The binder covered a largely helical face of a Streptomyces acyl carrier protein, where a hydrophobic patch lies beside a central glutamate and is bordered by mostly acidic side chains. The binder was a nanobody, numbered here sequentially, like the target, rather than by an antibody scheme. All structures and binding outcomes were computed, and none rests on experiment.

Target sequence: MSAMYDRLVDLLVDRFEVDRSEIGPDTRFEDLDMDSLFLVELLLVIQSEFKVDIAEDAATPGDTITAVAELIARESAPAATATTAERA

Starting nanobody: QVQLQESGGGLVQPGGSLRLSCAASGFTFSTIYDSWVRQAPGEGREWVSSINPSGGKTWYADSVKGRFTIARDNVKNTLYLLMDSLKSDDTAVYYCAKRFRDDSGRRLYYWGQGTQVTVSS

Folding the sequences together gives this model.
């Protein structure tokens, strides 16, 4: 499992109080009772905490934790990128 | 049916202060964590701050650290955002978001209707 996957799991456990035992590499957000509205906030928190530019609708409840971790890894922008303009 | 109602917004001059409130009604579920999110005119949404159930852990976006304080009153089931040293960039609609665990252990998530904050001279 990637370092980004581990960081995303830590975020879910620490910030969103998900039980670590509920999370595996094939776990989907909907398996954790996380709907599309929850994912909007999750992606906003990820943008802020991980300093990446990810659209609010870049993920769905049918996506796995692994898929979103891969998205974060792909969108990890250079540290100098301005983040005040948020993308849908 | 759960309802979240934000209040405390308004027009304020740069350097001013406001206190936003978010009251929850329509249930007695345990809250898991609470957040403030804002959206400026013509922009996407931005996460502002979060607080855990006990109030012992708080998180802030870099853009508001040192100026904003999140707090909660678990007896009143009310979330607060104390905003100091306001700048024009803080102009936005501010939404509270609350996540609850119901009697079955399911996680429920709600956003309020928003309250307008305008920072203008």
């Amino acid at each position: 499992m990637s370092a980004m996957y581990d960081r995303l799991v830590d975020l879910l456990v620490d910030r969103f109080e998900v039980d670590r035992s509920e999370i595996g590499p094939d776990t989907r957000f909907e398996d954790l009772d996380m709907d599309s509205l929850f994912l909007v906030e999750l992606l906003l928190v990820i943008q802020s905490e991980f300093k990446v530019d990810i659209a609010e609708d870049a993920a769905t409840p049918g996506d796995t934790i692994t898929a979103v971790a891969e998205l974060i890894a792909r969108e990890s922008a250079p540290a100098a990128t301005a983040t005040t303009a948020e993308r849908a | 049916q759960v309802q979240l109602q934000e209040s405390g917004g308004g027009l304020v001059q740069p350097g001013g202060s406001l206190r936003l409130s978010c009251a929850a009604s329509g249930f007695t579920f345990s809250t898991i964590y609470d957040s403030w999110v804002r959206q400026a005119p013509g922009e996407g949404r931005e996460w502002v701050s979060s607080i855990n159930p006990s109030g012992g852990k708080t998180w802030y976006a870099d853009s508001v650290k040192g100026r904003f304080t999140i707090a909660r009153d678990n007896v009143k089931n009310t979330l607060y955002l104390l905003m100091d040293s306001l700048k024009s960039d803080d102009t936005a609609v501010y939404y509270c978001a609350k996540r609850f665990r119901d009697d079955s252990g399911r996680r429920l998530y709600y956003w309020g209707q928003g309250t307008q904050v305008t920072v203008s001279s």

At the outset, the nanobody's Tyr33 and Ser35 in CDR1 and Tyr109 in CDR3 all hydrogen-bonded to target Glu41. CDR2 lay along target Asp14 to Glu17, while CDR3 and the framework covered target Leu37, Phe38, Leu44 and Val45. Each step edited the best design so far, which I call the reference.

The first step made Tyr33Leu and Tyr109Trp, replacing both tyrosines on target Glu41. Predicted binding after these edits was weaker. Leu33 lay against target Arg15 and Phe16, and Trp109 against Leu37 and Phe38, but neither engaged the glutamate. Packing alone apparently could not replace the hydroxyls.

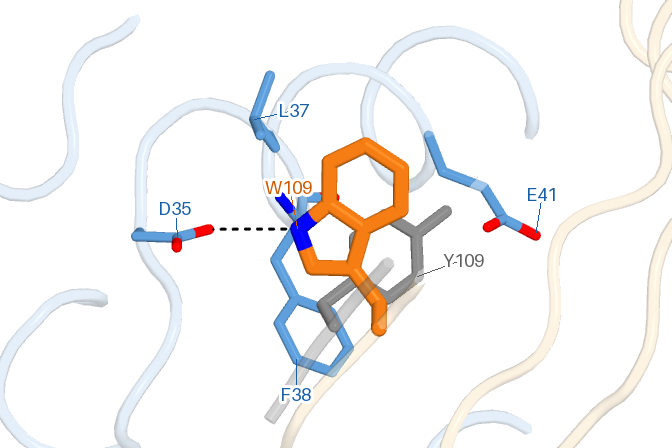
Tyr109Trp, with the old side chain gray, the new one orange, and target residues including Leu37, Phe38 and Glu41 blue. Here and below, any dashes link polar atoms that lie close in one sampled model; only those that persist from model to model count as bonds in the text.

Next, Tyr33Ile came with Trp59Asp in CDR2 and Arg106Tyr in CDR3. The tryptophan had rested on target Arg15, and the arginine had grazed Asp33. The modelled effect was to reduce binding. Asp59 formed a salt bridge with target Arg15, Tyr106 found no partner, and Ile33 touched only Glu17. The new bridge probably did not repay the lost aromatic contacts.

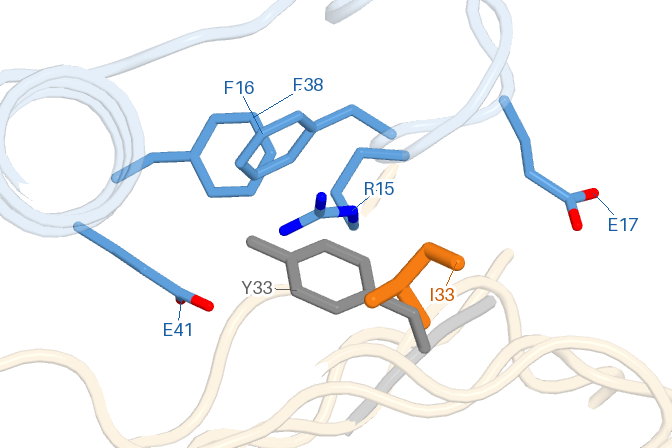
Tyr33Ile beside target Phe16, Glu17 and Glu41.

Trp59Asp was then paired with Ser35Lys, replacing the serine bonded to target Glu41. This form was predicted to perform far worse than the reference. It could not be placed reliably, so no contacts could be read; lysine may be too long for the serine's space, despite its complementary charge.

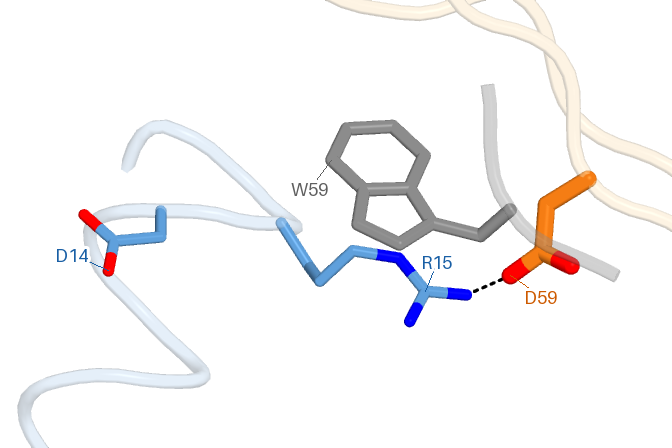
Trp59Asp with target Asp14 and Arg15.

The fourth step combined Tyr33Arg with Arg99Ser, shortening a CDR3 residue that lay across target Met34 and Phe38. So edited, the nanobody was expected to bind about as strongly, and the reference stayed. Arg33 made a salt bridge to target Glu41 and a hydrogen bond to the Arg15 backbone, perhaps offsetting the contacts lost at Ser99.

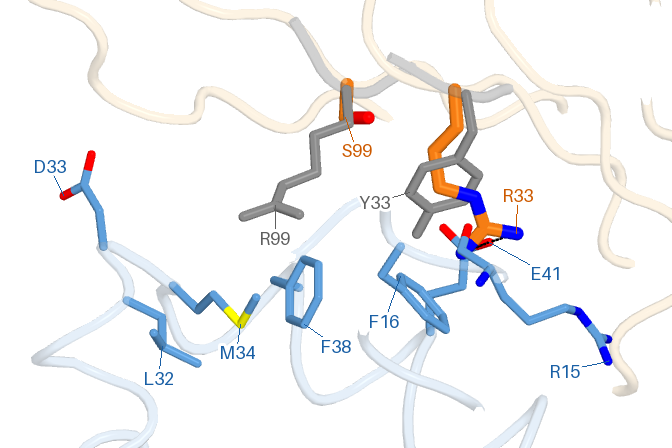
Tyr33Arg and Arg99Ser among target Arg15, Met34, Phe38 and Glu41.

Asn52Pro changed a CDR2 residue that brushed target Glu17, and Tyr109Leu accompanied it. Computed binding afterwards was weaker. Pro52 remained marginal, while Leu109 kept target Leu37 and Phe38 but lost Glu41. I suspect the missing hydroxyl again, although proline could also have strained the loop.

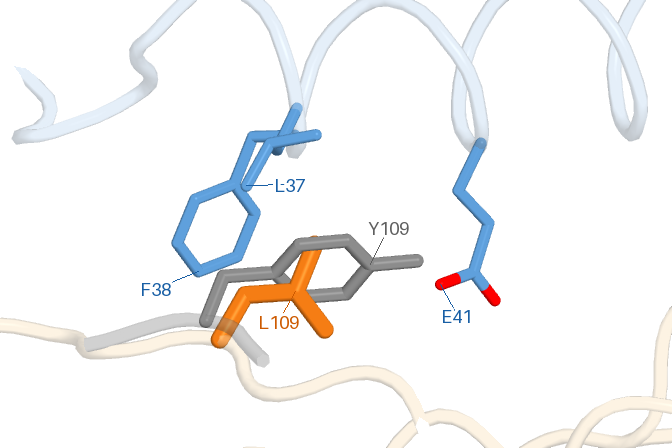
Tyr109Leu against target Leu37, Phe38 and Glu41.

Tyr109Leu returned with Ser50Pro in CDR2 and Ala97Arg in CDR3. The serine had hydrogen-bonded to target Arg15, and the alanine had just reached Glu41. Their predicted effect was to reduce binding sharply. No trustworthy complex emerged; a proline in a strand and a bulky arginine near the centre were both plausible causes.

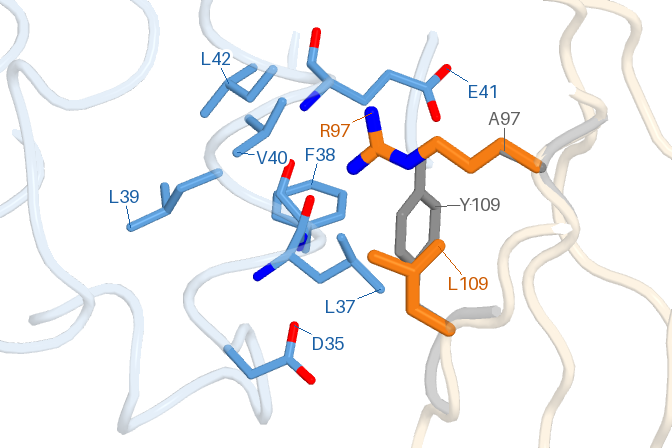
Tyr109Leu and Ala97Arg, superposed on the earlier pose, near target Leu37, Phe38 and Glu41.

The seventh step gave the two tyrosines on target Glu41 polar replacements, Tyr33Asn and Tyr109Lys. In the model, this form performed far worse than the reference. Its placement was uncertain, but removing both rings may have left too little to pack on target Phe16 and Phe38.

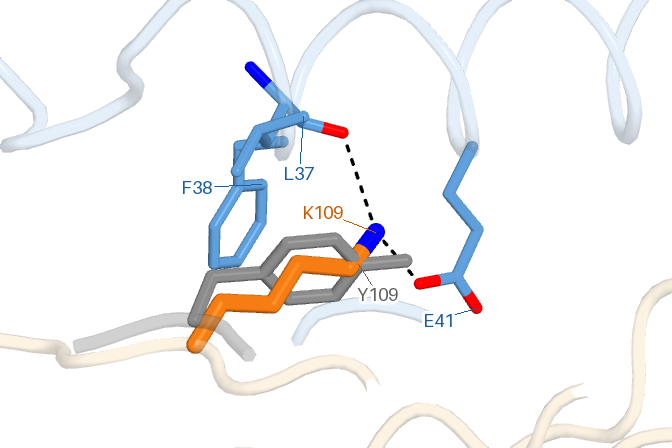
Tyr109Lys with target Leu37, Phe38 and Glu41.

Ser54Arg altered a CDR2 residue without a steady partner, and Arg107Lys a CDR3 residue that held target Glu22 and the Leu32 backbone. With these edits, the nanobody was expected to bind about as strongly, and neither was kept. Arg54 settled against target Glu17, whereas Lys107 only skimmed the surface, so a gain may have balanced a loss.

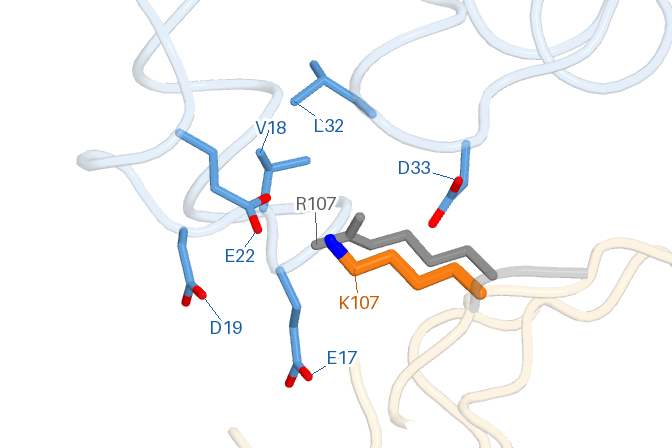
Arg107Lys near target Glu22, Leu32 and Asp33.

Tyr33Thr, Ser35Glu and Tyr109Lys then replaced all three hydrogen-bond donors to target Glu41. Predicted binding was much weaker. There was no dependable geometry to inspect, though a carboxylate at binder position 35 would be expected to repel that glutamate.

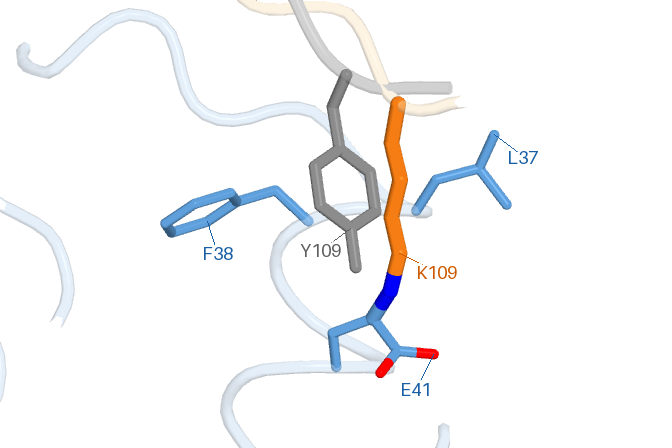
Tyr109Lys alongside target Leu37, Phe38 and Glu41.

The tenth step made Ser50Thr, opposite target Arg15, with Arg106Ile and Arg107Pro, in the stretch facing target Glu22, Leu32 and Asp33. The computed effect was to reduce binding. Thr50 touched Arg15 without the hydrogen bond, both new CDR3 residues were disengaged, and binder Tyr33 left Glu41 for the target's Asp14 backbone and Glu17. The cost was probably shared among these changes.

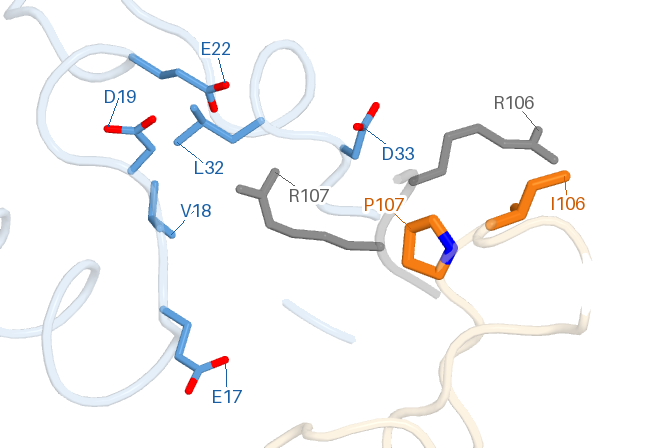
Arg107Pro and Arg106Ile near target Glu22, Leu32 and Asp33.

Ser35Gly, Trp59Ser and Arg107Phe changed residues that had contacted target Glu41, Arg15 and Glu22, respectively. This form was modelled as far worse than the reference. It had no convincing bound arrangement, perhaps because three separate anchors were disturbed together.

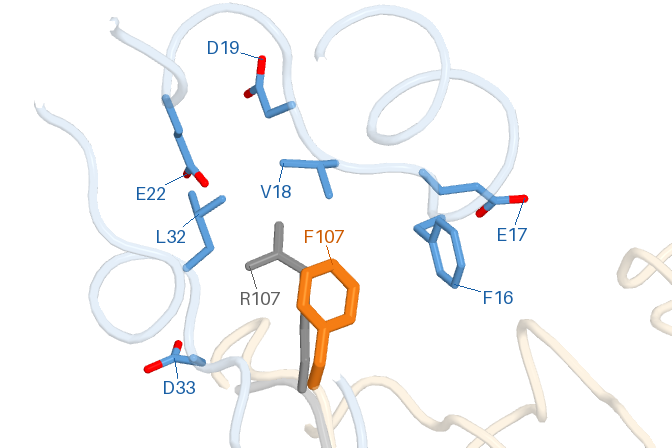
Arg107Phe with target Glu17, Glu22, Leu32 and Asp33.

Pro53Asn replaced a CDR2 proline resting on target Glu17, and Ala97Tyr enlarged the alanine near Glu41. So edited, the nanobody was expected to bind less strongly. Asn53 scarcely reached Glu17, and Tyr97 pressed against Glu41 while binder Tyr109 lost its hold there. The added ring seemed to displace a useful hydrogen bond.

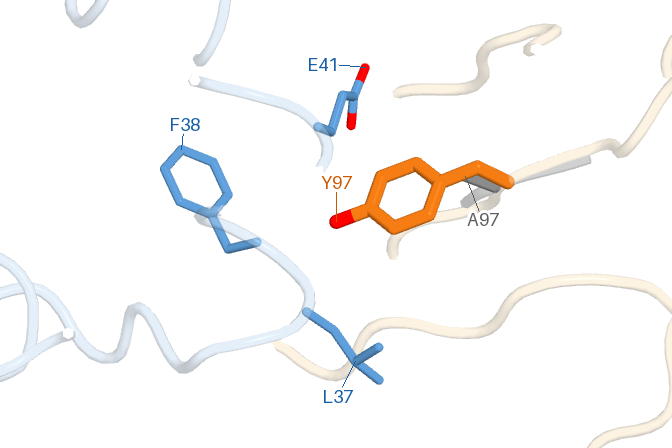
Ala97Tyr beside target Leu37, Phe38 and Glu41.

Tyr33Met and Arg99Val put nonpolar side chains where the originals had met target Phe16 and Glu41, and Met34 and Phe38. Modelled binding after the pair was weaker. Met33 lay on target Arg15 and Phe16, and Val99 made no lasting contact. Unlike Arg33 earlier, methionine offered no polar bond in compensation, which may explain the difference.

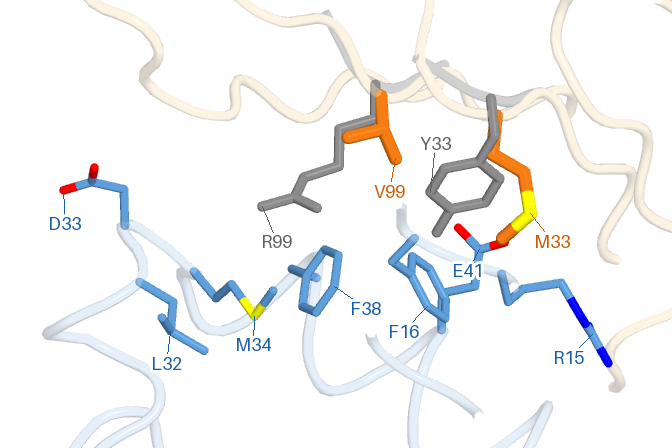
Tyr33Met and Arg99Val among target Phe16, Met34, Phe38 and Glu41.

The fourteenth step combined Lys57Tyr, at a CDR2 salt bridge to target Asp14, with Arg99Tyr and Arg107Met. The predicted effect was to reduce binding. Tyr57 was unengaged, Tyr99 touched target Phe38, and Met107 touched Asp33; binder Tyr33 also lost its hydrogen bond to Glu41. Removing three positive charges probably suited this acidic surface poorly.

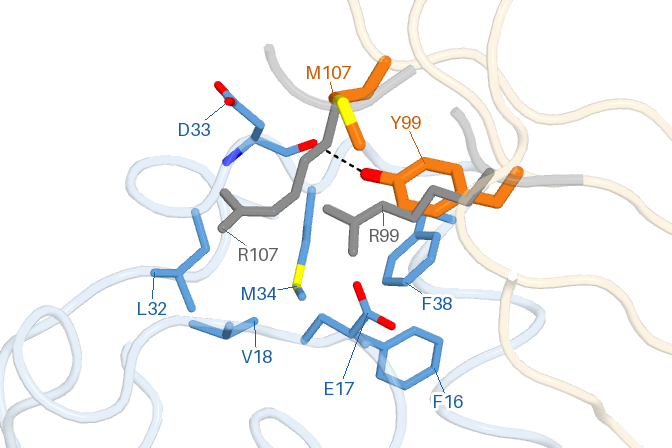
Arg107Met and Arg99Tyr near target Asp33, Met34 and Phe38.

Tyr33Gln and Pro53Val replaced the rings lying on target Phe16 and Glu17. This form was computed to perform on a par with the reference, which was retained. Val53 had no stable partner, but Gln33 hydrogen-bonded to the target's Arg15 backbone, as Arg33 had. That bond could apparently stand in for the one to Glu41.

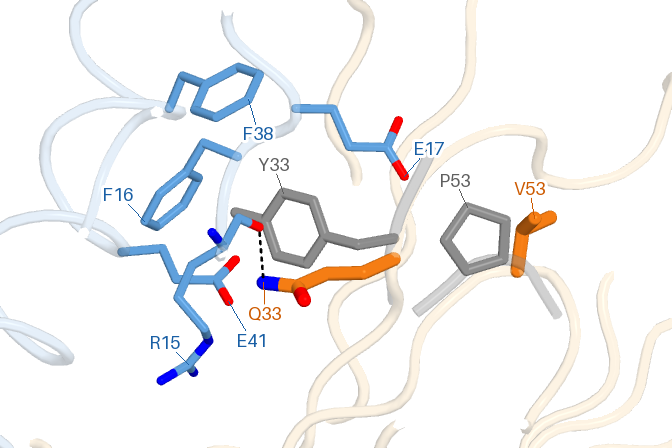
Tyr33Gln and Pro53Val with target Arg15, Phe16, Glu17 and Glu41.

Tyr33His and Trp59Tyr exchanged the aromatics on target Glu41 and Arg15 for smaller ones. The edited nanobody was expected to bind about as strongly, and was not carried forward. His33 kept target Phe16 and bonded to the Arg15 backbone, while Tyr59 kept Arg15 and added a hydrogen bond to Asp14. Polar rings seemed acceptable at both sites.

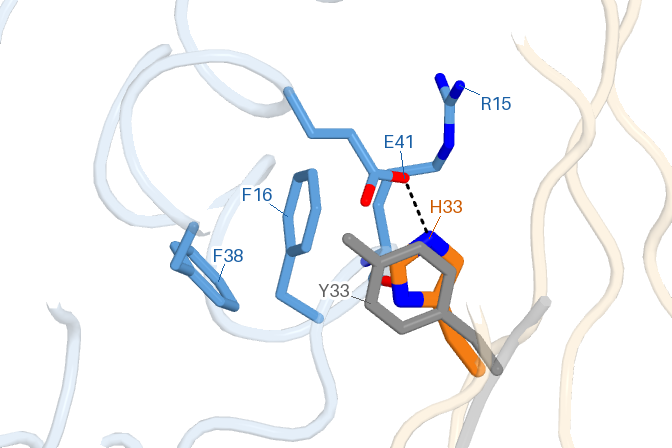
Tyr33His beside target Arg15, Phe16 and Glu41.

Pro53Val was tried again with Gly55Lys, at a CDR2 glycine that had made no regular contact. Predicted binding was stronger, and this became the reference. Val53 was free of the target, and Lys55 only grazed its Val13, Asp14 and Glu17. However, binder Asn52 and Ser54 now engaged Glu17, and Arg99 bonded to the target's Asp33 backbone, although Arg107 lost its backbone bond. Added positive charge and a resettled loop may both have helped.

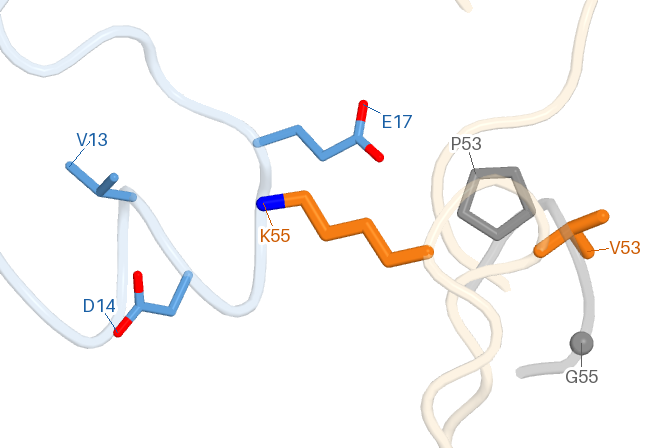
Gly55Lys and Pro53Val near target Val13, Asp14 and Glu17, with the old binder superposed on the new pose.

On that background came Asp34Glu, Thr58Ile and Ser104Glu, one in each CDR and none at a steady contact. Their modelled effect was to improve binding, and all three were kept. The new side chains also stayed off the target, but binder Lys55 gained a salt bridge to target Asp14, Asn52 bonded to that residue's backbone, and framework Val37 met Glu41. The effect was presumably indirect; the contacts did not show which edit caused it.

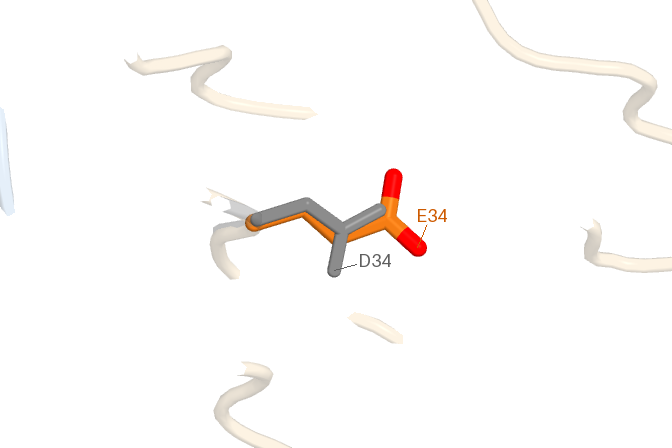
Asp34Glu, with no target residue near enough to draw.

Ser35Lys and Tyr109Ile then replaced two of the hydroxyls on target Glu41. This form was predicted to perform far worse than the reference. It could not be positioned with confidence, and crowding by lysine together with the lost hydrogen bonds was a likely reason.

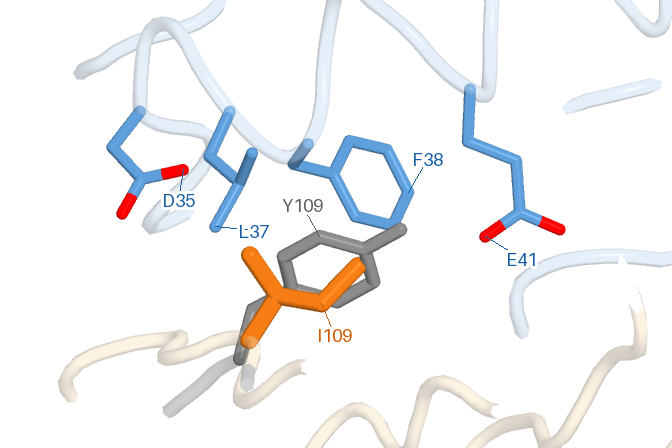
Tyr109Ile, superposed on the earlier pose, near target Leu37, Phe38 and Glu41.

The best design therefore came from the eighteenth step and carried Asp34Glu, Pro53Val, Gly55Lys, Thr58Ile and Ser104Glu. Its interface was confidently modelled, and its predicted binding was far better than the starting nanobody's.

Final nanobody: QVQLQESGGGLVQPGGSLRLSCAASGFTFSTIYESWVRQAPGEGREWVSSINVSKGKIWYADSVKGRFTIARDNVKNTLYLLMDSLKSDDTAVYYCAKRFRDDEGRRLYYWGQGTQVTVSS

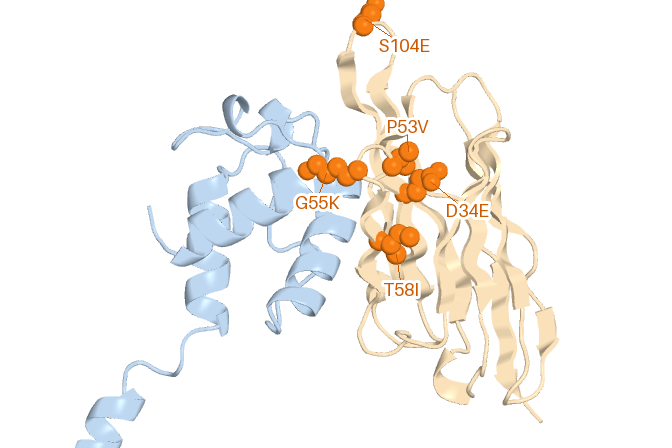
The whole final complex, with the target pale blue, the binder pale orange and side chains that differ from the start as orange spheres.

The predictions favored a binder that meets target Glu41 with hydroxyls, from a small Ser35 and from Tyr109, whose ring also covers target Leu37 and Phe38. Every variant altering either fared worse, though always with other edits present. Binder position 33 suited tyrosine, and tolerated arginine, glutamine or histidine in variants where these bonded to the target backbone. Framework Trp47 and Trp111 covered the hydrophobic helix, with Arg45 and Asp62 making salt bridges nearby, but none of these was varied.

Around the acidic rim, the models favored positive charge and hydrogen-bond donors: binder Lys55 and Lys57 for target Asp14, Asn52 and Ser54 for Glu17, and Arg99 and Arg107 for the region of Glu22, Leu32 and Asp33, along with an aromatic at 59 over Arg15. They argued against aliphatic replacements for the central tyrosines, bulk at binder positions 35 and 97, and stripping several basic residues at once. The predicted gains came from keeping the centre intact and adjusting the loops around it.